Designing an antibody against an ATP-cone domain protein, one candidate at a time

The target is an ATP-cone domain-containing protein from Candidatus Woesebacteria, a small and mostly helical chain that may be one domain of a larger protein. The binder is an antibody Fv, a heavy-chain and a light-chain variable domain. Each candidate changes one or more residues in the best design so far, the template. Every structure and every effect on binding here is a computational call, based on how a structure prediction model scores the interface, and nothing has been measured. Residues are numbered sequentially along each chain, not by an antibody scheme.

Target sequence: MGILRVKKKDGSEEDFDKGKITAGVIKSGASEEEAEKVVQEVEIWANTVEGGVVSTDEIAAKVVESLLGVNLKASTSFEEYRKTKTSESN
Starting design: VH: QVQLVESGGGVVQPGRSLRLSCAASGFTFRSYWMHWVRQAPGKGLEWVAVITARGGYIYYTDSVKGRFTISRDNSKNTLYLQMNTLRAEDTAVYYCARLMIIRGSDLQFYFDVWGKGTTVTVSS VL: DIQMTQSPSSLSASVGDRVTITCRASQSINDDVNWYQQKPGKAPKLLIYAADNLQSGVPSRFSGSGSGTDFTLTISSLQPEDFATYYCQQYYRLPFTFGGGTKVEIK

Predicted structure:
Amino acid sequence: MGILRVKKKDGSEEDFDKGKITAGVIKSGASEEEAEKVVQEVEIWANTVEGGVVSTDEIAAKVVESLLGVNLKASTSFEEYRKTKTSESN
Amino acid sequence: QVQLVESGGGVVQPGRSLRLSCAASGFTFRSYWMHWVRQAPGKGLEWVAVITARGGYIYYTDSVKGRFTISRDNSKNTLYLQMNTLRAEDTAVYYCARLMIIRGSDLQFYFDVWGKGTTVTVSS
Amino acid sequence: DIQMTQSPSSLSASVGDRVTITCRASQSINDDVNWYQQKPGKAPKLLIYAADNLQSGVPSRFSGSGSGTDFTLTISSLQPEDFATYYCQQYYRLPFTFGGGTKVEIK
């Protein structure tokens, strides 16, 4: 599998960084073990995307979806943070 | 007055389909997570599924995955449960329920409003 | 999935008695337990949320306690209208799960 690319809101691209996902998930109240599970699920999903480029919004949505089955409170907190950040960015 | 009213229950043969509806009134439906909870005759409560307020995220109990689809139409204040490939063990009263999410010292989740239920009977 | 083991499955008590119902979770779930009352032919009604918080409009004879794995619902002085089935429910993670219920009968 090639290196995944992430398209940010400003249109720039960067390499997929599992550490950023892990940090955000832990800040939402998940354990390191739970964060590792979520990152694995997100990475598996991202590798199914044609073209090898995903958006930051798609990643965030997938994190919320994965967390919902792993840590309900962390999922809820992550989505709340995501909504607040999206409102402020618009 | 806050109200949830289920409909669409009935008697069906195994393998058939039913679609349940839950009409909401008296509150801002689009702001709440909605759930289905069922109760087999003479048995306890079993959680079935959730859909988040905007409909973006869904989770099912294992026994219904692949057969049931929860959905919502926020413009009609209505929650749905499409039940395909019904089995005898799906026989139950089906309740829709509103989830409250309160931030105290930690997040707290509870069902504060329930409908009166609709009965699904799956039998030959 | 988190299993909630509720006991007893049924009990009989007299008006005025103290009634205690217990729930045990298959893993530690902090305070993430709710208690519901259900009367025959009716939907469940929330009594207690987050282990020990009394829902608005619920009589003060109902109380909840516990954390971790062991949780208790107490009715300090049983009244005739308390004849019902009681359910604990965890919300620590999905799927939400309920205890098997405790049917309270008045002697």

The starting design sits on a helical face of the target. Target Leu68 and Leu72 form a greasy patch, met by heavy-chain Trp33 and light-chain Leu94, with light-chain Phe96 also on Leu72. Heavy-chain Tyr57 covers target Ala61, Val64 and Glu65 and hydrogen-bonds to Arg82, while Tyr59 packs on Gly69. Charge pairs surround the patch: heavy-chain Arg103 with target Glu80, heavy-chain Asp106 and light-chain Asp32 with Lys73, and light-chain Arg93 with Glu34.

What does heavy-chain Phe109Val, in CDR-H3, do to the starting design?

Prediction: it scores far above the template and becomes the new one. Phe109 packs on target Leu72 and Thr76; Val109 keeps only Leu72. Elsewhere, light-chain Tyr92 gains hydrogen bonds to target Glu34 and Asn71, and heavy-chain Tyr59 reaches Leu68. The smaller side chain may let the surrounding loops settle closer.

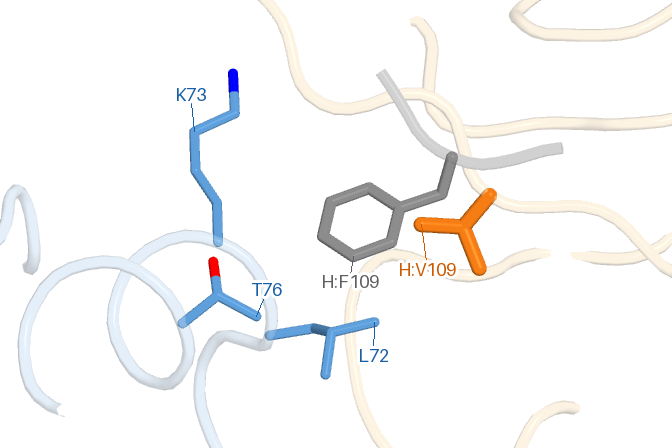
Heavy-chain Phe109Val, with the old side chain in gray, the new one in orange and target Leu72, Lys73 and Thr76 in blue. Here and below, any dashes link polar atoms that lie close in one sampled model; a bond that most other predictions lack is treated as absent in the text.

Can the interface take heavy-chain Trp33Gly with light-chain Tyr91Lys/Tyr92Met/Arg93Val?

Prediction: this candidate scores far below the template, which stays. No reliable binding pose emerges, so there are no new contacts to read. At stake are Trp33 on target Leu68 and Leu72, Tyr92's bonds to Glu34 and Asn71, and Arg93's hold on Gly69 and Val70. Gly33 has no side chain to cover the leucines, a likely part of the loss, though the four mutations can't be separated.

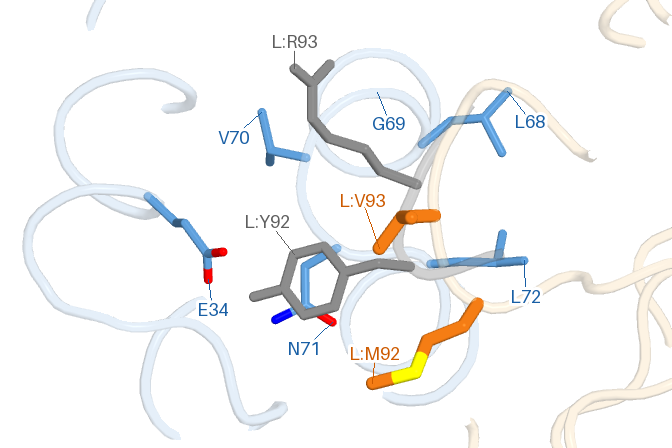
Light-chain Tyr92Met and Arg93Val, with target Glu34, Leu68, Gly69, Val70, Asn71 and Leu72.

How does light-chain Leu94Met/Phe96Val, a pair of greasy swaps in CDR-L3, compare?

Prediction: the score falls far below the template, so neither mutation is kept. Met94 holds the same contacts with target Leu68 as Leu94 did. Val96, however, has no steady contact where Phe96 packed on Leu72, and heavy-chain Tyr57 loses its hydrogen bond to Arg82. Val is probably too small to fill Phe's place.

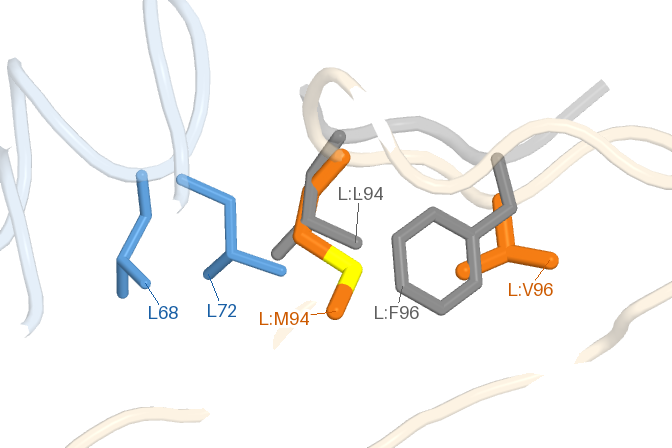
Light-chain Leu94Met and Phe96Val, with target Leu68 and Leu72.

What follows from heavy-chain Tyr57Phe with light-chain Tyr91Asp/Arg93Tyr/Leu94Ile?

Prediction: far below the template, which is unchanged. The model cannot place this candidate with confidence. In the template, Tyr57 packs on target Ala61, Val64, Glu65 and Leu68 and bonds to Arg82. Phe57 lacks the hydroxyl, so it probably cannot replace that hydrogen bond, but three other changes share the blame.

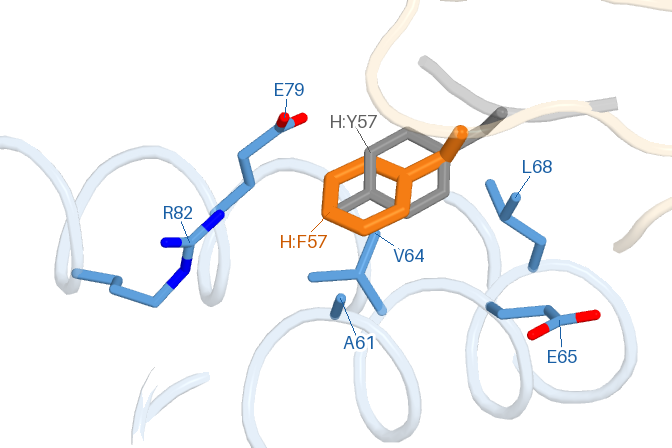
Heavy-chain Tyr57Phe, with target Ala61, Val64, Glu65, Leu68, Glu79 and Arg82.

Does heavy-chain Arg54Lys, alone in CDR-H2, matter?

Prediction: hardly; it scores level with the template, and Arg54 stays for now. Arg54 only grazes target Asn90, and Lys54 grazes Ser89 and Asn90. One positive side chain replaces another at the edge, which plausibly explains the small effect.

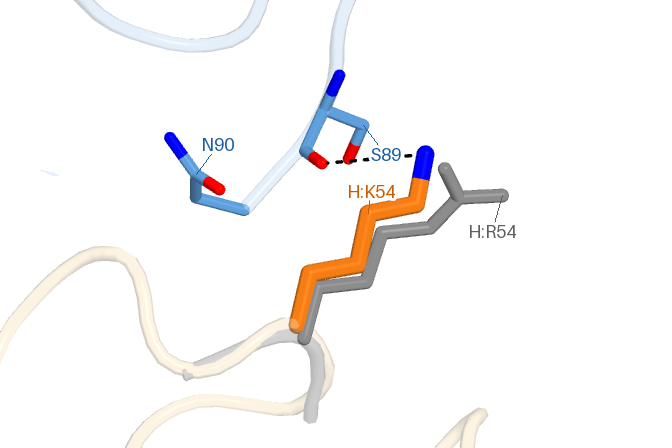
Heavy-chain Arg54Lys, with target Ser89 and Asn90.

What if heavy-chain Ile58Phe/Arg103Ser/Leu107Ile is joined by light-chain Tyr92Asp?

Prediction: the candidate lands far below the template and is dropped, with no dependable pose. The template has Arg103 paired with target Glu80, Leu107 on Lys73, and Tyr92 bonded to Glu34 and Asn71; Ile58 has no steady contact. Asp92 would bring a negative charge towards the negative Glu34, a likely handicap, though not one this candidate isolates.

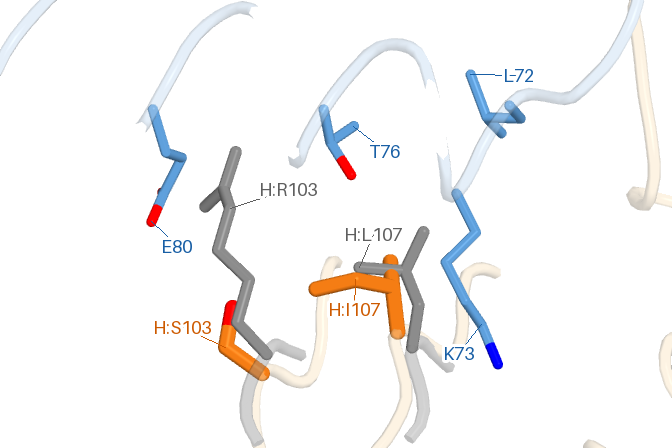
Heavy-chain Leu107Ile and Arg103Ser, laid onto the earlier design's pose, with target Leu72, Lys73, Thr76 and Glu80.

Can heavy-chain Tyr59Arg work alongside light-chain Tyr91Leu/Arg93Met/Phe96Asn?

Prediction: no gain here; it scores far below the template, which holds. Arg59 keeps target Leu68 and hydrogen-bonds to the backbone of Glu65, but loses Gly69. Met93 still packs on Gly69 and Val70, without Arg93's hydrogen bond to the Gly69 backbone. Asn96 loses Leu72, perhaps because a small polar side chain suits a greasy neighbor poorly. Heavy-chain Val109 also leaves Leu72, and Asp106 loses its salt bridge with Lys73.

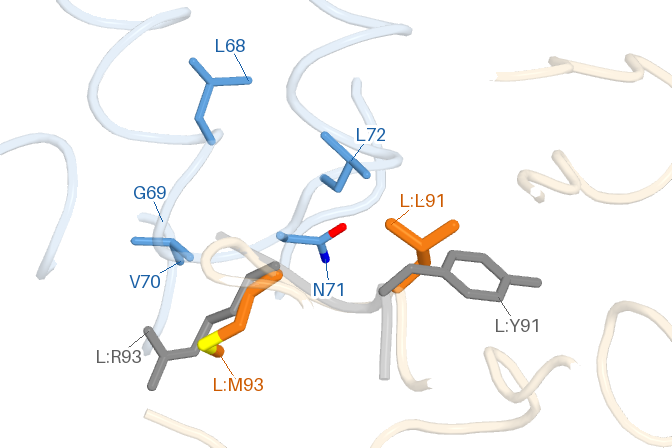
Light-chain Arg93Met and Tyr91Leu, with target Leu68, Gly69, Val70, Asn71 and Leu72.

How do added acids fare in heavy-chain Tyr57Glu/Tyr59Glu/Leu107Gly with light-chain Tyr92Glu?

Prediction: below the template, a plain loss, and nothing carries over. The pose shifts. Glu57 keeps target Glu65 and Leu68 but gives up Ala61, Val64 and the bond to Arg82. Glu92 barely meets Leu72 and Lys73, and loses Glu34 and Asn71. The salt bridges from heavy-chain Arg103 and Asp106 vanish too. Placing acids near target Glu65 and Glu34 probably adds repulsion.

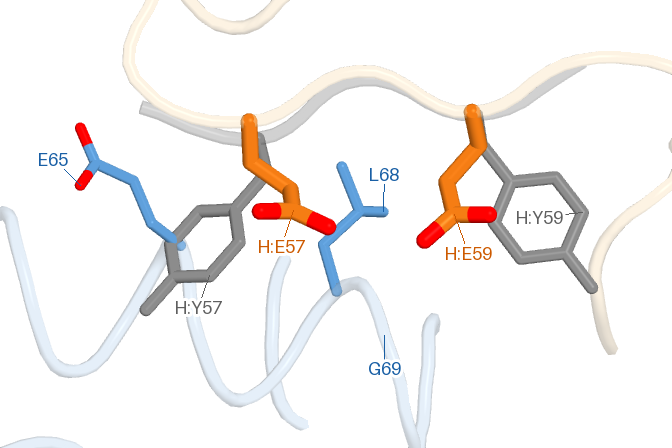
Heavy-chain Tyr57Glu and Tyr59Glu, with the old binder laid onto the new pose and target Glu65, Leu68 and Gly69.

What does heavy-chain Arg54His/Tyr57Phe/Leu107Arg do with light-chain Leu94Phe?

Prediction: it scores far below the template, which remains in place. Again there is no trustworthy pose. Leu107 packs on target Lys73 in the template, and Arg107 would set positive against positive, a plausible source of trouble. Tyr57's broad contact and Leu94's hold on Leu68 are also disturbed, so the cause stays open.

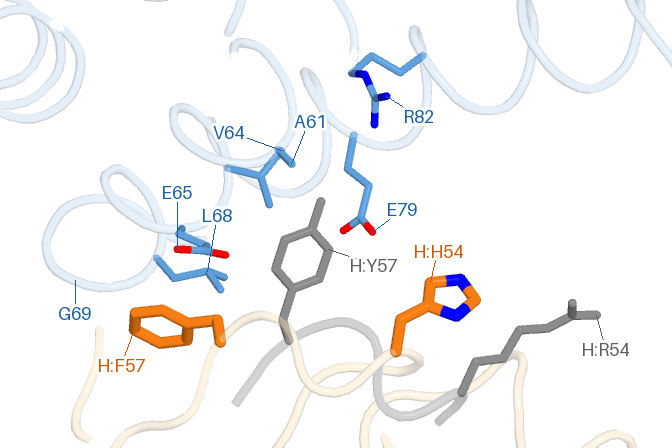
Heavy-chain Tyr57Phe and Arg54His, with target Ala61, Val64, Glu65, Leu68, Gly69, Glu79 and Arg82.

Where does heavy-chain Leu107Phe with light-chain Arg93His lead?

Prediction: above the template, and both mutations are carried forward. Leu107 packs on target Lys73; Phe107 covers Leu72 as well. His93 keeps the packing on Gly69 and Val70 and the hydrogen bond to the Gly69 backbone. Heavy-chain Asp106 loses its salt bridge with Lys73. Phe's larger greasy surface may help outweigh that, though the pair is not split.

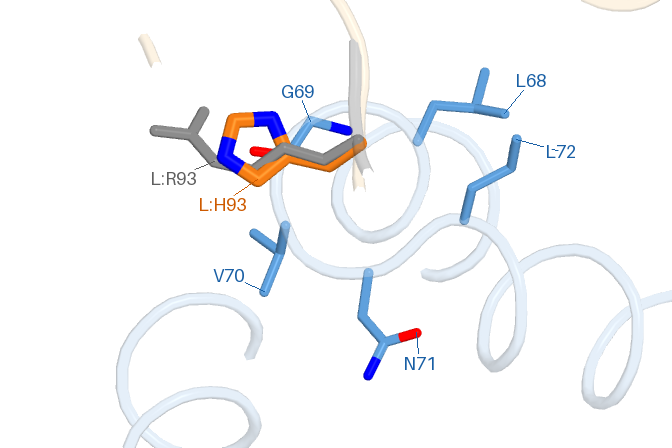
Light-chain Arg93His, with target Leu68, Gly69, Val70, Asn71 and Leu72.

Can heavy-chain Arg103Thr/Phe107Tyr and light-chain Tyr92Arg/Leu94Phe all go in together?

Prediction: the score is level with the template, so none is adopted. Thr103 swaps the salt bridge with target Glu80 for a hydrogen bond and packing. Tyr107 keeps Lys73 but loses Leu72, which Phe94 now reaches. Arg92 forms a salt bridge with Glu34 while losing Asn71. Opposite charges make Arg92 a reasonable partner for Glu34, and gains and losses may simply cancel.

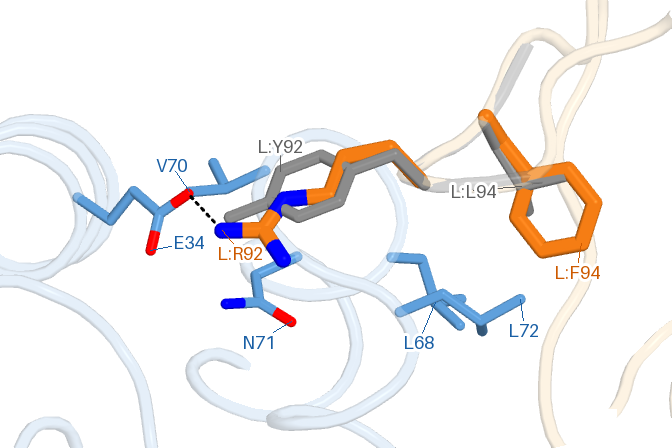
Light-chain Tyr92Arg and Leu94Phe, with target Glu34, Leu68, Val70, Asn71 and Leu72.

What becomes of the pose with heavy-chain Trp33Asn/Tyr57Ile and light-chain Tyr91Ile/Leu94Asp?

Prediction: the score drops far below the template, and the binder sits elsewhere on the target. Asn33 now bonds to the backbone of target Ile26 and Ala30, Ile57 meets Ile26 and Glu32, and Asp94 pairs with Lys27. The contacts with Leu68 and Leu72 from these positions are gone. Swapping greasy Trp33 and Leu94 for polar residues likely weakens the original site.

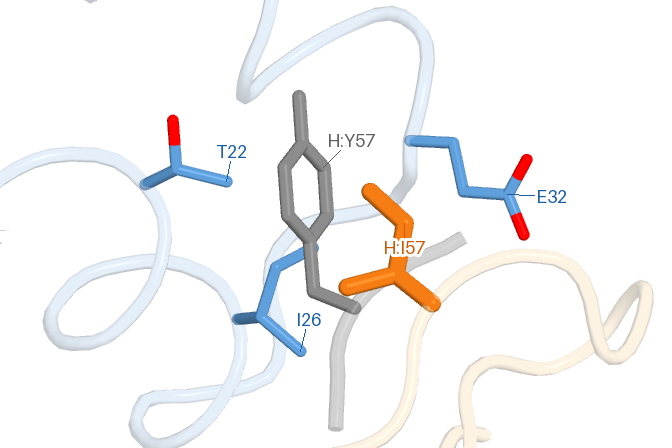
Heavy-chain Tyr57Ile, with the old binder laid onto the new pose and target Thr22, Ile26 and Glu32.

How about heavy-chain Tyr57Asp/Phe107Tyr with light-chain Tyr92Asp/Leu94Tyr?

Prediction: far below the template, with no pose firm enough to interpret; the template stands. Tyr57 spans target Ala61, Val64, Glu65 and Leu68. Asp57 is small and charged, so it is unlikely to cover that largely greasy strip, but the combined result cannot single it out.

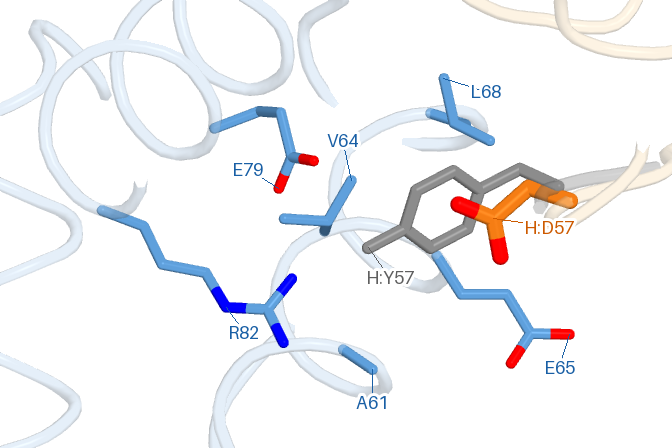
Heavy-chain Tyr57Asp, laid onto the earlier design's pose, with target Ala61, Val64, Glu65, Leu68, Glu79 and Arg82.

What does light-chain Tyr92Asn do by itself?

Prediction: this single mutation scores far below the template and is not kept. The confident pose disappears with it. Tyr92 packs on target Glu34 and Asn71, hydrogen-bonds to both, and shares a backbone-to-backbone bond with Leu72. Asn is polar too, but shorter and without the ring, so it probably cannot span the same contacts.

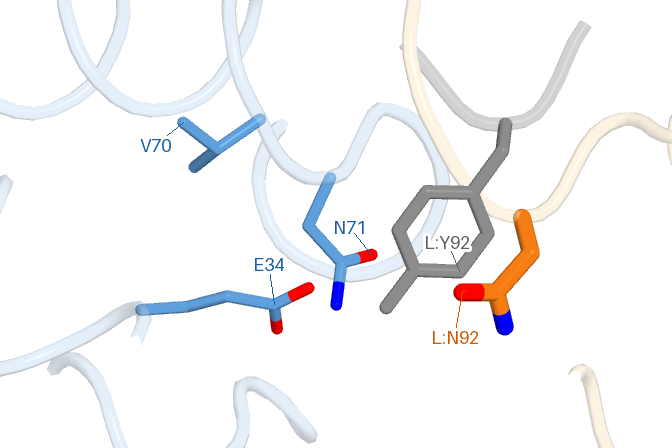
Light-chain Tyr92Asn, with target Glu34, Val70 and Asn71.

Can CDR-H2 do without both tyrosines, in heavy-chain Tyr57Arg/Tyr59Thr?

Prediction: the pair scores far below the template, which keeps Tyr57 and Tyr59. No clear pose remains. Tyr59 packs on target Leu68 and Gly69, and Tyr57 bonds to Arg82. Arg57 would bring a positive charge towards that arginine, a likely penalty, though Tyr59Thr may contribute as much.

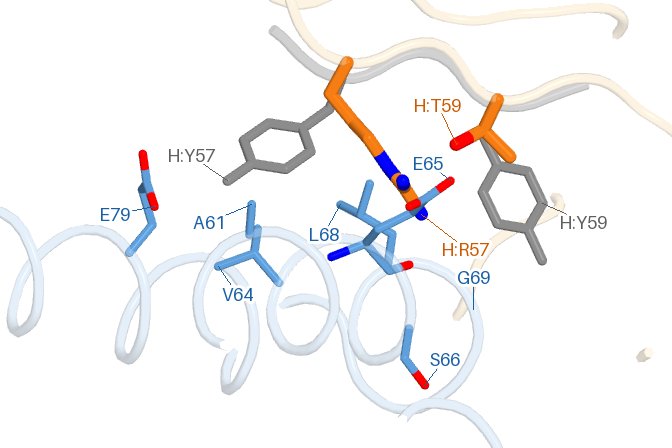
Heavy-chain Tyr57Arg and Tyr59Thr, laid onto the earlier design's pose, with target Ala61, Val64, Glu65, Ser66, Leu68, Gly69 and Glu79.

What happens with heavy-chain Arg54Lys/Val109His/Phe111Leu and light-chain His93Arg?

Prediction: the candidate scores above the template, and all four mutations carry forward. His109 keeps Val109's packing on target Leu72 and adds a hydrogen bond to Thr76, which a polar ring can do and Val cannot. Arg93 still packs on Gly69 and Val70, despite lying near the like-charged Lys37. Phe107 moves from Leu72 and Lys73 to Thr76 and Ser77, and heavy-chain Asp106 regains its salt bridge with Lys73. Positions 54 and 111 have no steady contact, before or after. The gain belongs to the set.

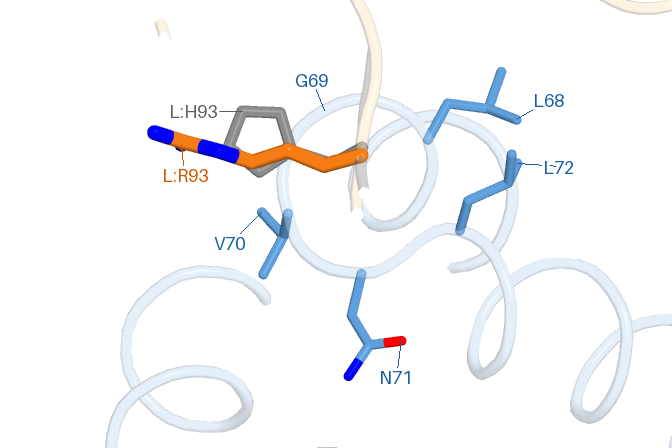
Light-chain His93Arg, with target Leu68, Gly69, Val70, Asn71 and Leu72.

Is there room for greasier side chains in light-chain Asp31Phe/Arg93Leu?

Prediction: it scores far below the template, which stays as it is, and the pose is lost. Asp31 forms a salt bridge with target Lys73, and Arg93 packs on Gly69 and Val70. Phe31 has no charge to offer Lys73, a probable cost, but the two mutations are not tested apart.

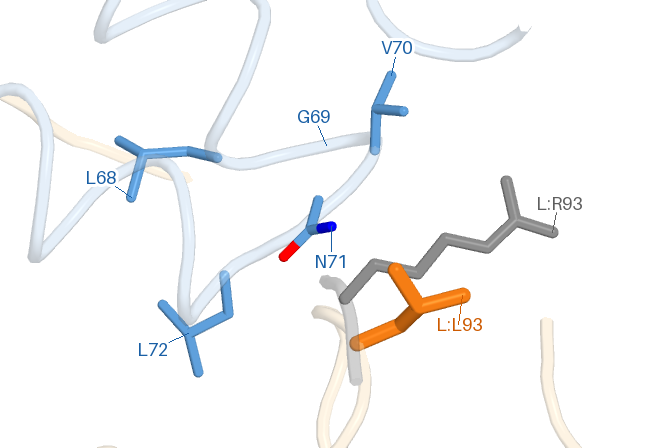
Light-chain Arg93Leu, with target Leu68, Gly69, Val70, Asn71 and Leu72.

The best design overall is therefore the one with heavy-chain Arg54Lys/Leu107Phe/Phe109His/Phe111Leu relative to the start; light-chain position 93 is back to Arg. It is predicted to score far above the starting design, with a confident interface.

Final design: VH: QVQLVESGGGVVQPGRSLRLSCAASGFTFRSYWMHWVRQAPGKGLEWVAVITAKGGYIYYTDSVKGRFTISRDNSKNTLYLQMNTLRAEDTAVYYCARLMIIRGSDFQHYLDVWGKGTTVTVSS VL: DIQMTQSPSSLSASVGDRVTITCRASQSINDDVNWYQQKPGKAPKLLIYAADNLQSGVPSRFSGSGSGTDFTLTISSLQPEDFATYYCQQYYRLPFTFGGGTKVEIK

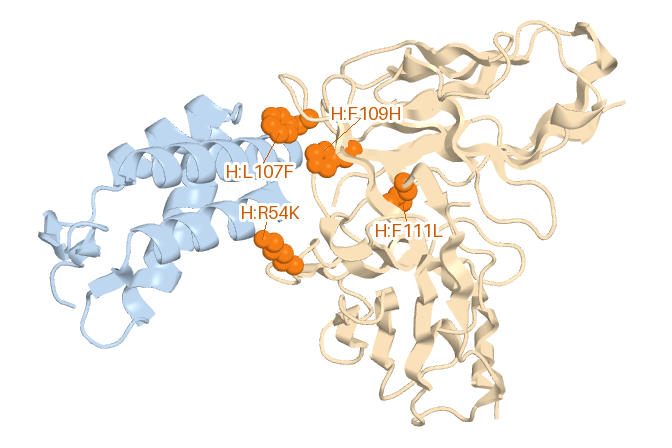
The whole final complex, with the target in pale blue, the binder in pale orange and the side chains that differ from the start as orange spheres.

What does this target want from a binder? The predictions favor a greasy, largely aromatic center over target Leu68 and Leu72, built from heavy-chain Trp33 and Tyr59 and light-chain Leu94 and Phe96. Every replacement tried at Trp33, Tyr59 or Phe96 comes in a losing combination, so keeping them is the cautious reading. Leu94 is less clear, since Phe94 appears in both a level and a losing candidate.

Heavy-chain Tyr57 suits its spot with a ring for Ala61 and Val64 and a hydrogen bond to Arg82; Phe, Glu, Ile, Asp and Arg all lose there, always in company. Light-chain Tyr92 has the firmest case, because Asn alone is costly. Acids there also lose in combination, while Arg, which can pair with Glu34, appears in a level candidate.

In CDR-H3, position 109 favors Val over Phe, and His appears in the best set. Position 107 seems to suit Phe, with Gly and Arg found only in losing sets. Around Lys73, the predictions favor the acids at heavy-chain 106 and light-chain 31 and 32. At light-chain 93, Arg and His both occur in improved designs, while Val, Tyr, Met and Leu occur only in losing ones. Heavy-chain Arg103 pairs well with Glu80, though Thr may serve. What to avoid, on this evidence, is acid near Glu34 and Glu65, and small or polar stand-ins for the central greasy side chains.